# Designing a minibinder against ribonuclease H

The target is ribonuclease H from Pseudomonadota, an enzyme that cuts the RNA strand of RNA–DNA hybrids. The binding site is a mostly helical surface with a nonpolar centre and an acidic rim.

Target sequence: MTDVYTDGACAGNPGPGGWGVLIEGESPRRLSGGERATTNNRMELQAAIEALAAFRPGTKVTIHTDSQYVRNGVTSWVHGWKKNGWRTAAKKPVKNQDLWQALDALATERAVTWKWVKGHAGHPGNEEADRLAREGMAPFA

Starting binder, 66 residues: RFLRSSDLLRAARKEAEEFMQRYNRSQSRPRHVTGGGSRTTGRNNERLYEIFLRIALRRLRRRLRQ

The two are predicted to dock like this:
């Protein structure tokens, strides 16, 4: 079981954004990246996607996130979206469908445990993921 | 030791294609795929491929820096 911390950051909506991933272990791994015109929710999703993609299928991974948006999606919304073809009640594509489908596909191939953390809880892993997200955003801000 | 840019791109495309093959198999190949929603599904598959191609490129570039 590997503990992973993820975070997204965005200076606007839309605006420059970044994502950060800390993979704990004997040799911790740090991933980050950014995008010029994005949203906070897209960066939170991107962070989770990059975190899962760092592992081979079948791996047991614990993903820590402070994103209520990601939490609500993985615990509830995605189940309904998969049954109705990724549509809202208005028959429009679900917002951020591309990233949700990518996240779901990766999570389905792995044994993922999701843990929600409060951003202020002082956990060093969450703080490091936040730092990595801001680092990833900096070249685009 | 080092990889040429064309080798990196080729390797990343292979990873993304392999992922898309697994993804498409996991969708339970519904019989209605011959008609309803295929246009939307095709564009979404293109977006998924792009997402995974970017992930693969990022991973492979990171390994080169090691």

Target Leu99, Ala102, Ala105 and Leu106 form the centre, bordered by target Glu50, Asp98 and Glu109. The binder meets them with two helices: the first carries Phe19, Arg22 and Tyr23, and the second presents residues from Asn44 to Arg62.

Every structure and outcome here comes from prediction, with no affinity measured. Each round mutates the running best, initially the starting binder. Residues belong to the binder unless identified as the target's.

## Round 1: Phe2→Arg/Phe19→Lys/Gly37→Met/Ile55→Ala

What follows from changing both helices and two loop positions?

Prediction: Binding is greatly reduced. Phe19 originally rests against target Ala105 and Ile55 against target Glu50, but the variant cannot be placed reliably. Adding charge at 19 and trimming 55 may cost nonpolar packing; neither loop position had a lasting contact.

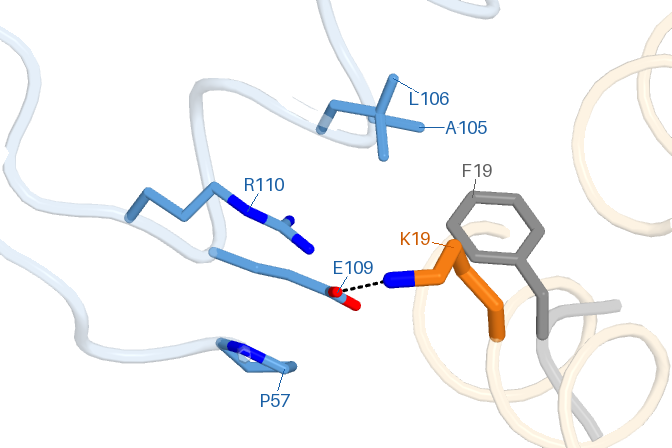
Phe19→Lys near target Ala105 and Leu106, with the old side chain gray, the new one orange and target residues blue. In every panel, a dashed line is a polar contact in that particular model; the description keeps to bonds found in a majority of the models.

## Round 2: Arg22→Asn/Leu48→Asn/Ile51→Leu/Arg62→Met

How do two asparagines, a leucine and a methionine fare?

Prediction: Affinity falls sharply, and no dependable binding arrangement emerges. Leu48 and Ile51 had flanked target Ala102, Arg22 had formed a salt bridge with target Glu109, and Arg62 had touched target Leu31. Asparagine cannot keep that bridge and probably suits the nonpolar centre poorly.

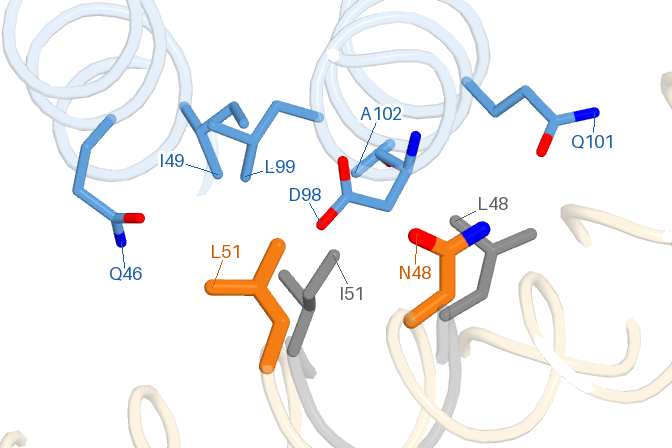
Ile51→Leu/Leu48→Asn beside target Asp98, Leu99, Gln101 and Ala102.

## Round 3: Phe19→Trp/Tyr23→Phe/Leu48→Arg

What happens when two rings change and an arginine arrives?

Prediction: A much weaker binder is expected, its position uncertain. Phe23 lacks the hydroxyl for Tyr23's hydrogen bond to target Gln101. Tryptophan may crowd target Ala105, while Arg48 would bring charge beside target Ala102.

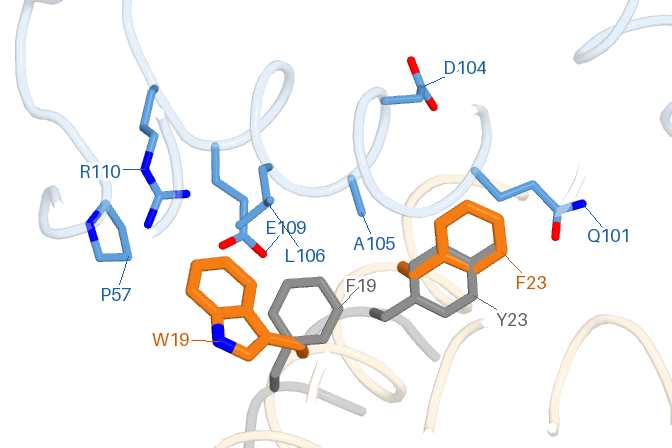
Phe19→Trp/Tyr23→Phe near target Gln101, Ala105 and Leu106.

## Round 4: Arg22→His/Arg47→Gln/Phe52→Leu/Arg58→Lys

What comes of replacing three arginines and a phenylalanine?

Prediction: Binding drops steeply, leaving no trustworthy pose. Arg22, Arg47 and Arg58 had met target Glu109, Asp98 and Glu50, respectively, while Phe52 covered target Ala102 and Leu106. Shorter side chains with less total charge may match the acidic rim less well.

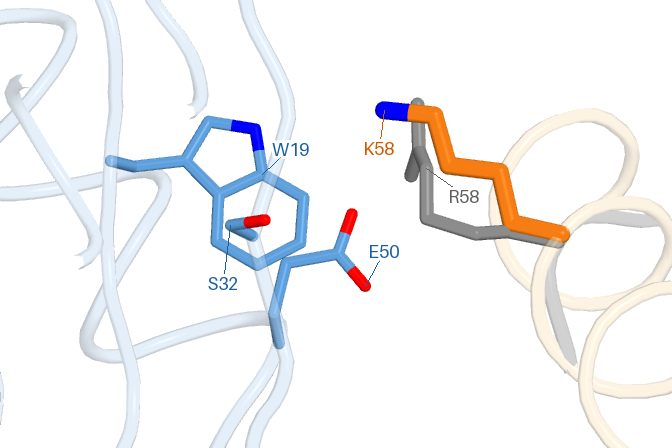
Arg58→Lys, overlaid on the earlier pose, near target Trp19 and Glu50.

## Round 5: Phe19→Leu/Phe52→Leu/Arg58→Ser

How does the binder respond to three smaller side chains?

Prediction: Binding is essentially unchanged, and the mutations are not kept. In a shifted pose, Leu19 meets target Leu106 instead of Ala105, Leu52 retains only target Ala102, and Ser58 loses target Trp19 and the Glu50 salt bridge. Tyr23 gains packing and a hydrogen bond with target Asp104, which may compensate.

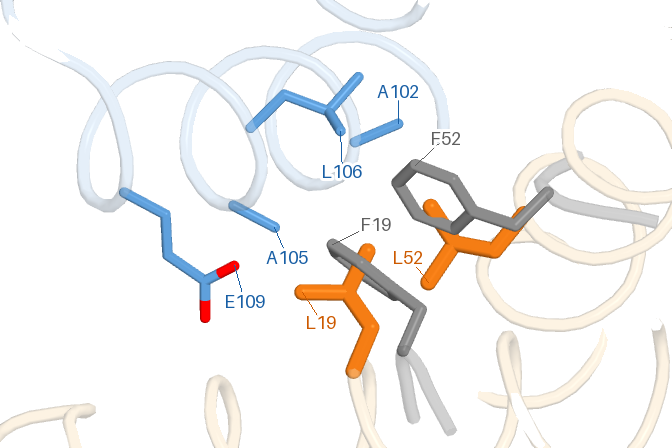
Phe19→Leu/Phe52→Leu beside target Ala102, Ala105 and Leu106.

## Round 6: Phe19→Tyr/Asn44→Asp/Arg47→Lys/Ile55→Phe

What do substitutions by related but distinct side chains do?

Prediction: Affinity falls a long way, and the complex is unresolved. Asn44 had hydrogen-bonded to target Gln101; aspartate would add negative charge near the acidic rim. Phenylalanine may also be too bulky where Ile55 met target Glu50.

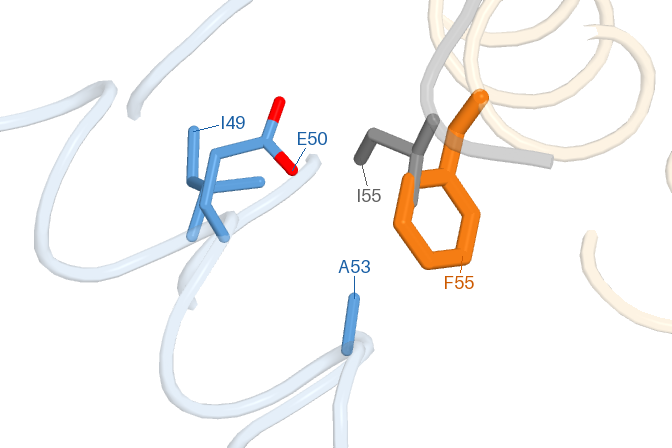
Ile55→Phe near target Ile49, Glu50 and Ala53.

## Round 7: Arg22→Leu/Ile51→Trp/Ile55→Leu

What is the effect of two leucines and a tryptophan?

Prediction: The variant is expected to bind far more weakly and has no reliable placement. Ile51 had nestled among target Asp98, Leu99 and Ala102, where tryptophan may not fit. Leu22 also gives up the charge that paired with target Glu109.

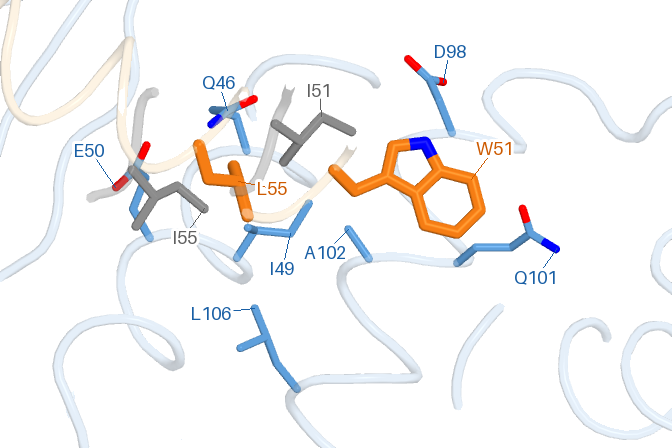
Ile51→Trp/Ile55→Leu near target Ile49, Glu50, Asp98 and Ala102.

## Round 8: Thr40→Ile/Asn44→Asp/Leu48→Asn

What if only the second helix changes?

Prediction: Binding is strongly reduced, with no clear docking position. Thr40 had no stable contact, whereas Asn44 and Leu48 both met target Gln101. An added acid and a polar replacement for leucine are plausible causes, though neither is tested alone.

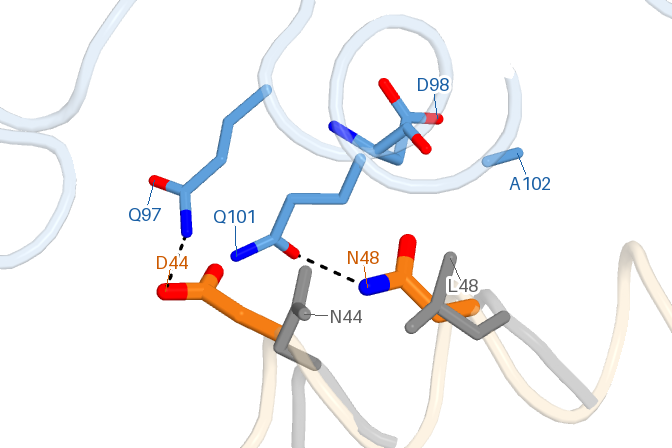
Leu48→Asn/Asn44→Asp beside target Gln97, Asp98, Gln101 and Ala102.

## Round 9: Phe2→Arg/Phe19→Asn/Phe52→Leu/Ile55→Ala

How does replacing three phenylalanines and an isoleucine play out?

Prediction: Affinity drops sharply. The binder shifts, with Asn19 only grazing target Ala105, Leu106 and Glu109, and Ala55 leaving target Glu50 to brush Ala53. Leu52 keeps target Leu106 but loses Ala102, and position 2 remains uninvolved. New contacts from Arg22 and Tyr23 to target Glu109 and Asp104 apparently cannot offset the thinner packing.

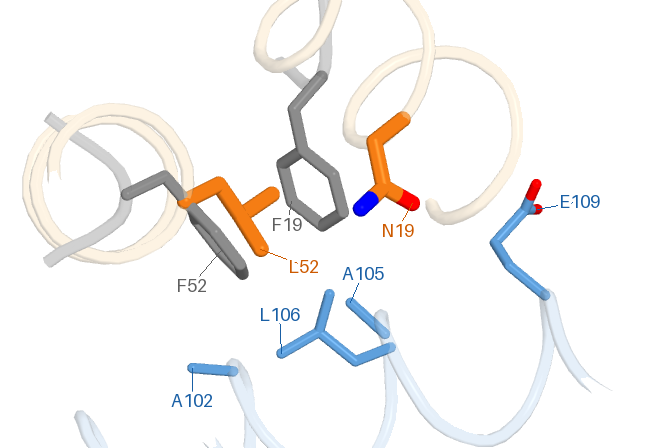
Phe52→Leu/Phe19→Asn near target Ala102, Ala105 and Leu106.

## Round 10: Phe19→Leu/Tyr23→Phe/Ile51→Arg/Arg62→Ile

What if isoleucine and arginine trade places while the first helix changes?

Prediction: Much weaker binding is expected, without a credible pose. Arg51 would put a long, charged side chain where isoleucine met target Leu99 and Ala102, perhaps outweighing any attraction to target Asp98. The other mutations alter residues that touched target Ala105, Gln101 and Leu31.

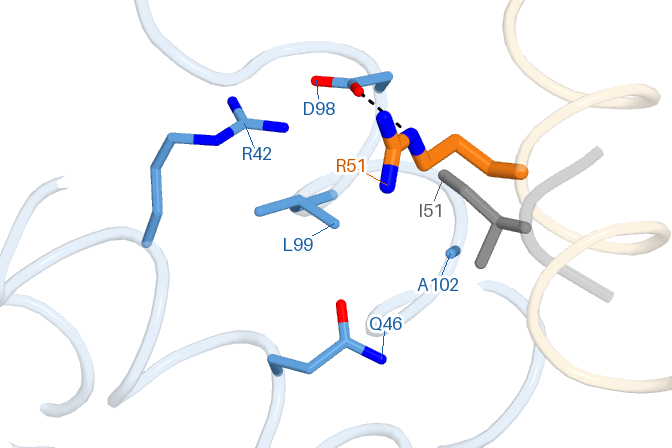
Ile51→Arg among target Arg42, Asp98, Leu99 and Ala102.

## Round 11: Thr40→Met/Arg47→Tyr/Ile55→Lys/Arg58→Lys

What does redistributing charge along the second helix do?

Prediction: Binding is greatly reduced, and the binder's placement is unclear. Tyr47 removes a positive charge beside target Asp98. Lysines at 55 and 58 could attract target Glu50, but may not reproduce the original packing there and against target Trp19.

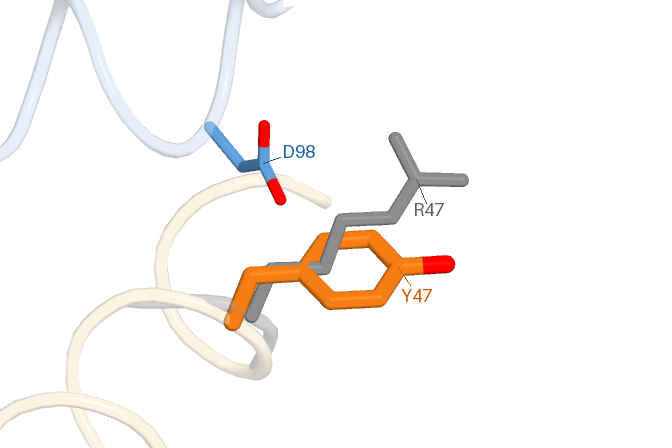
Arg47→Tyr, overlaid on the earlier pose, beside target Asp98.

## Round 12: Ser26→Arg/Leu48→Val/Ile55→Val

How do an arginine and two valines fare?

Prediction: Affinity rises, and this becomes the running best. On the first helix, Arg26 reaches target Thr108, where serine had no lasting contact. Val48 only skims target Asp98 and Gln101, giving up leucine's contact with target Ala102, while Val55 stays against target Glu50. Phe19 also gains target Leu106. The first helix's added contacts may explain the gain, but no mutation can be credited alone.

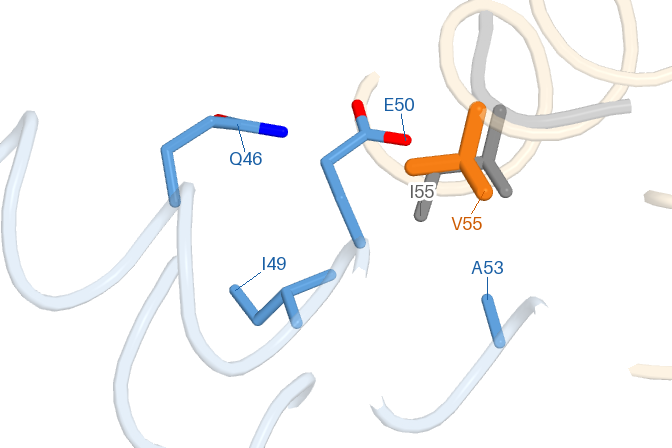
Ile55→Val near target Ile49, Glu50 and Ala53.

## Round 13: Phe19→Tyr/Tyr23→Met/Arg47→Trp/Arg58→Leu

What follows from replacing two aromatics and two arginines?

Prediction: Binding falls far below the running best, and no convincing complex forms. Arg47 had lain against target Asp98 and Arg58 had bridged to target Glu50, so uncharged replacements may suit the rim poorly. Tyr19 also adds a polar group near target Ala105 and Leu106.

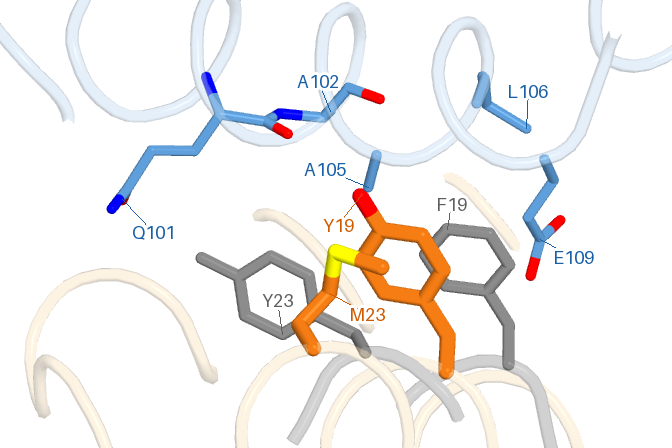
Phe19→Tyr/Tyr23→Met, overlaid on the earlier pose, near target Gln101, Ala105 and Leu106.

## Round 14: Phe19→Tyr/Arg26→Glu/Arg62→Val

What do a hydroxyl, a charge reversal and a valine bring?

Prediction: A far weaker binder is expected. Tyr19 keeps target Leu106 and hydrogen-bonds to target Arg110, but loses target Ala105. Glu26 scarcely reaches target Thr108, and Val62 loses target Leu31. Lost packing, perhaps with repulsion between Glu26 and target Glu109, seems to outweigh the new bond and Arg22's added packing against that glutamate.

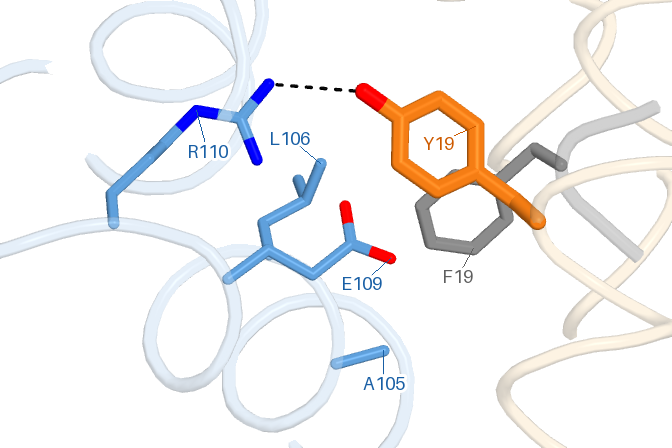
Phe19→Tyr beside target Ala105, Leu106 and Arg110.

## Round 15: Arg22→Leu/Asn44→Asp/Arg47→Lys/Arg62→Leu

What happens when the binder carries less positive charge?

Prediction: Affinity falls steeply. Leu22 still touches target Glu109 but forms no salt bridge, and Leu62 hardly reaches target Leu31. Lys47 stays against target Asp98, while Asp44 hydrogen-bonds to target Gln97, which Asn44 leans on in the running best. A poorer charge match with the rim is a likely contributor.

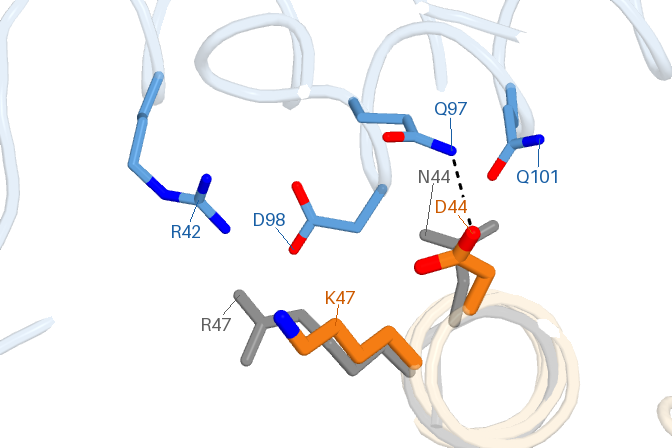
Asn44→Asp/Arg47→Lys near target Gln97, Asp98 and Gln101.

## Round 16: Tyr23→Met/Arg31→Thr/Glu46→Arg/Leu64→Asn

What results from mutations spread over both helices and a loop?

Prediction: Binding is improved, and all four mutations are kept. Met23 holds target Ala105 without tyrosine's hydrogen bond to target Gln101, and Val48 settles against target Asp98. Loop position 31 and second-helix positions 46 and 64 make no lasting target contact before or after. The contacts alone do not explain the gain.

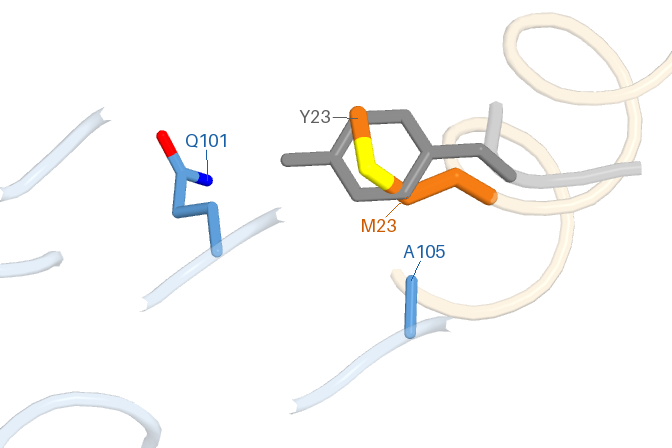
Tyr23→Met beside target Gln101 and Ala105.

## The resulting design

The best design overall comes from round 16, combining Ser26→Arg/Leu48→Val/Ile55→Val with Tyr23→Met/Arg31→Thr/Glu46→Arg/Leu64→Asn. It is expected to bind more strongly than the start, and its interface is modelled with confidence.

Final sequence: RFLRSSDLLRAARKEAEEFMQRMNRRQSRPTHVTGGGSRTTGRNNRRVYEIFLRVALRRLRRRNRQ

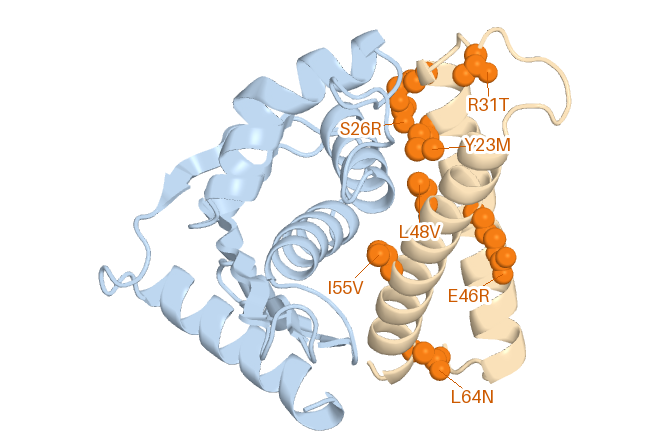
The final complex, with the target pale blue, the binder pale orange and side chains that differ from the start as orange spheres.

## What this target wants

The predictions favor nonpolar side chains across the centre: Phe19 and Met23 on target Ala105, Val48 and Phe52 on target Ala102, both phenylalanines on target Leu106, and Ile51 against target Ile49 and Leu99. Position 55 appears to suit valine or isoleucine.

Around the rim, they favor arginine. Arg22, Arg47 and Arg58 form salt bridges with target Glu109, Asp98 and Glu50, respectively, while Arg26 now rests against target Glu109 and Arg62 against target Leu31. Neutral Asn44 hydrogen-bonds to target Gln101. There is some latitude, since leucines at 19 and 52 together with Ser58 leave predicted binding about level.

Because mutations come in groups, individual preferences remain inferences. The predictions argue against polar or charged residues at 19, 48 and 51, bulky rings at 51 and 55, acids at 26 and 44, and removing several rim arginines together.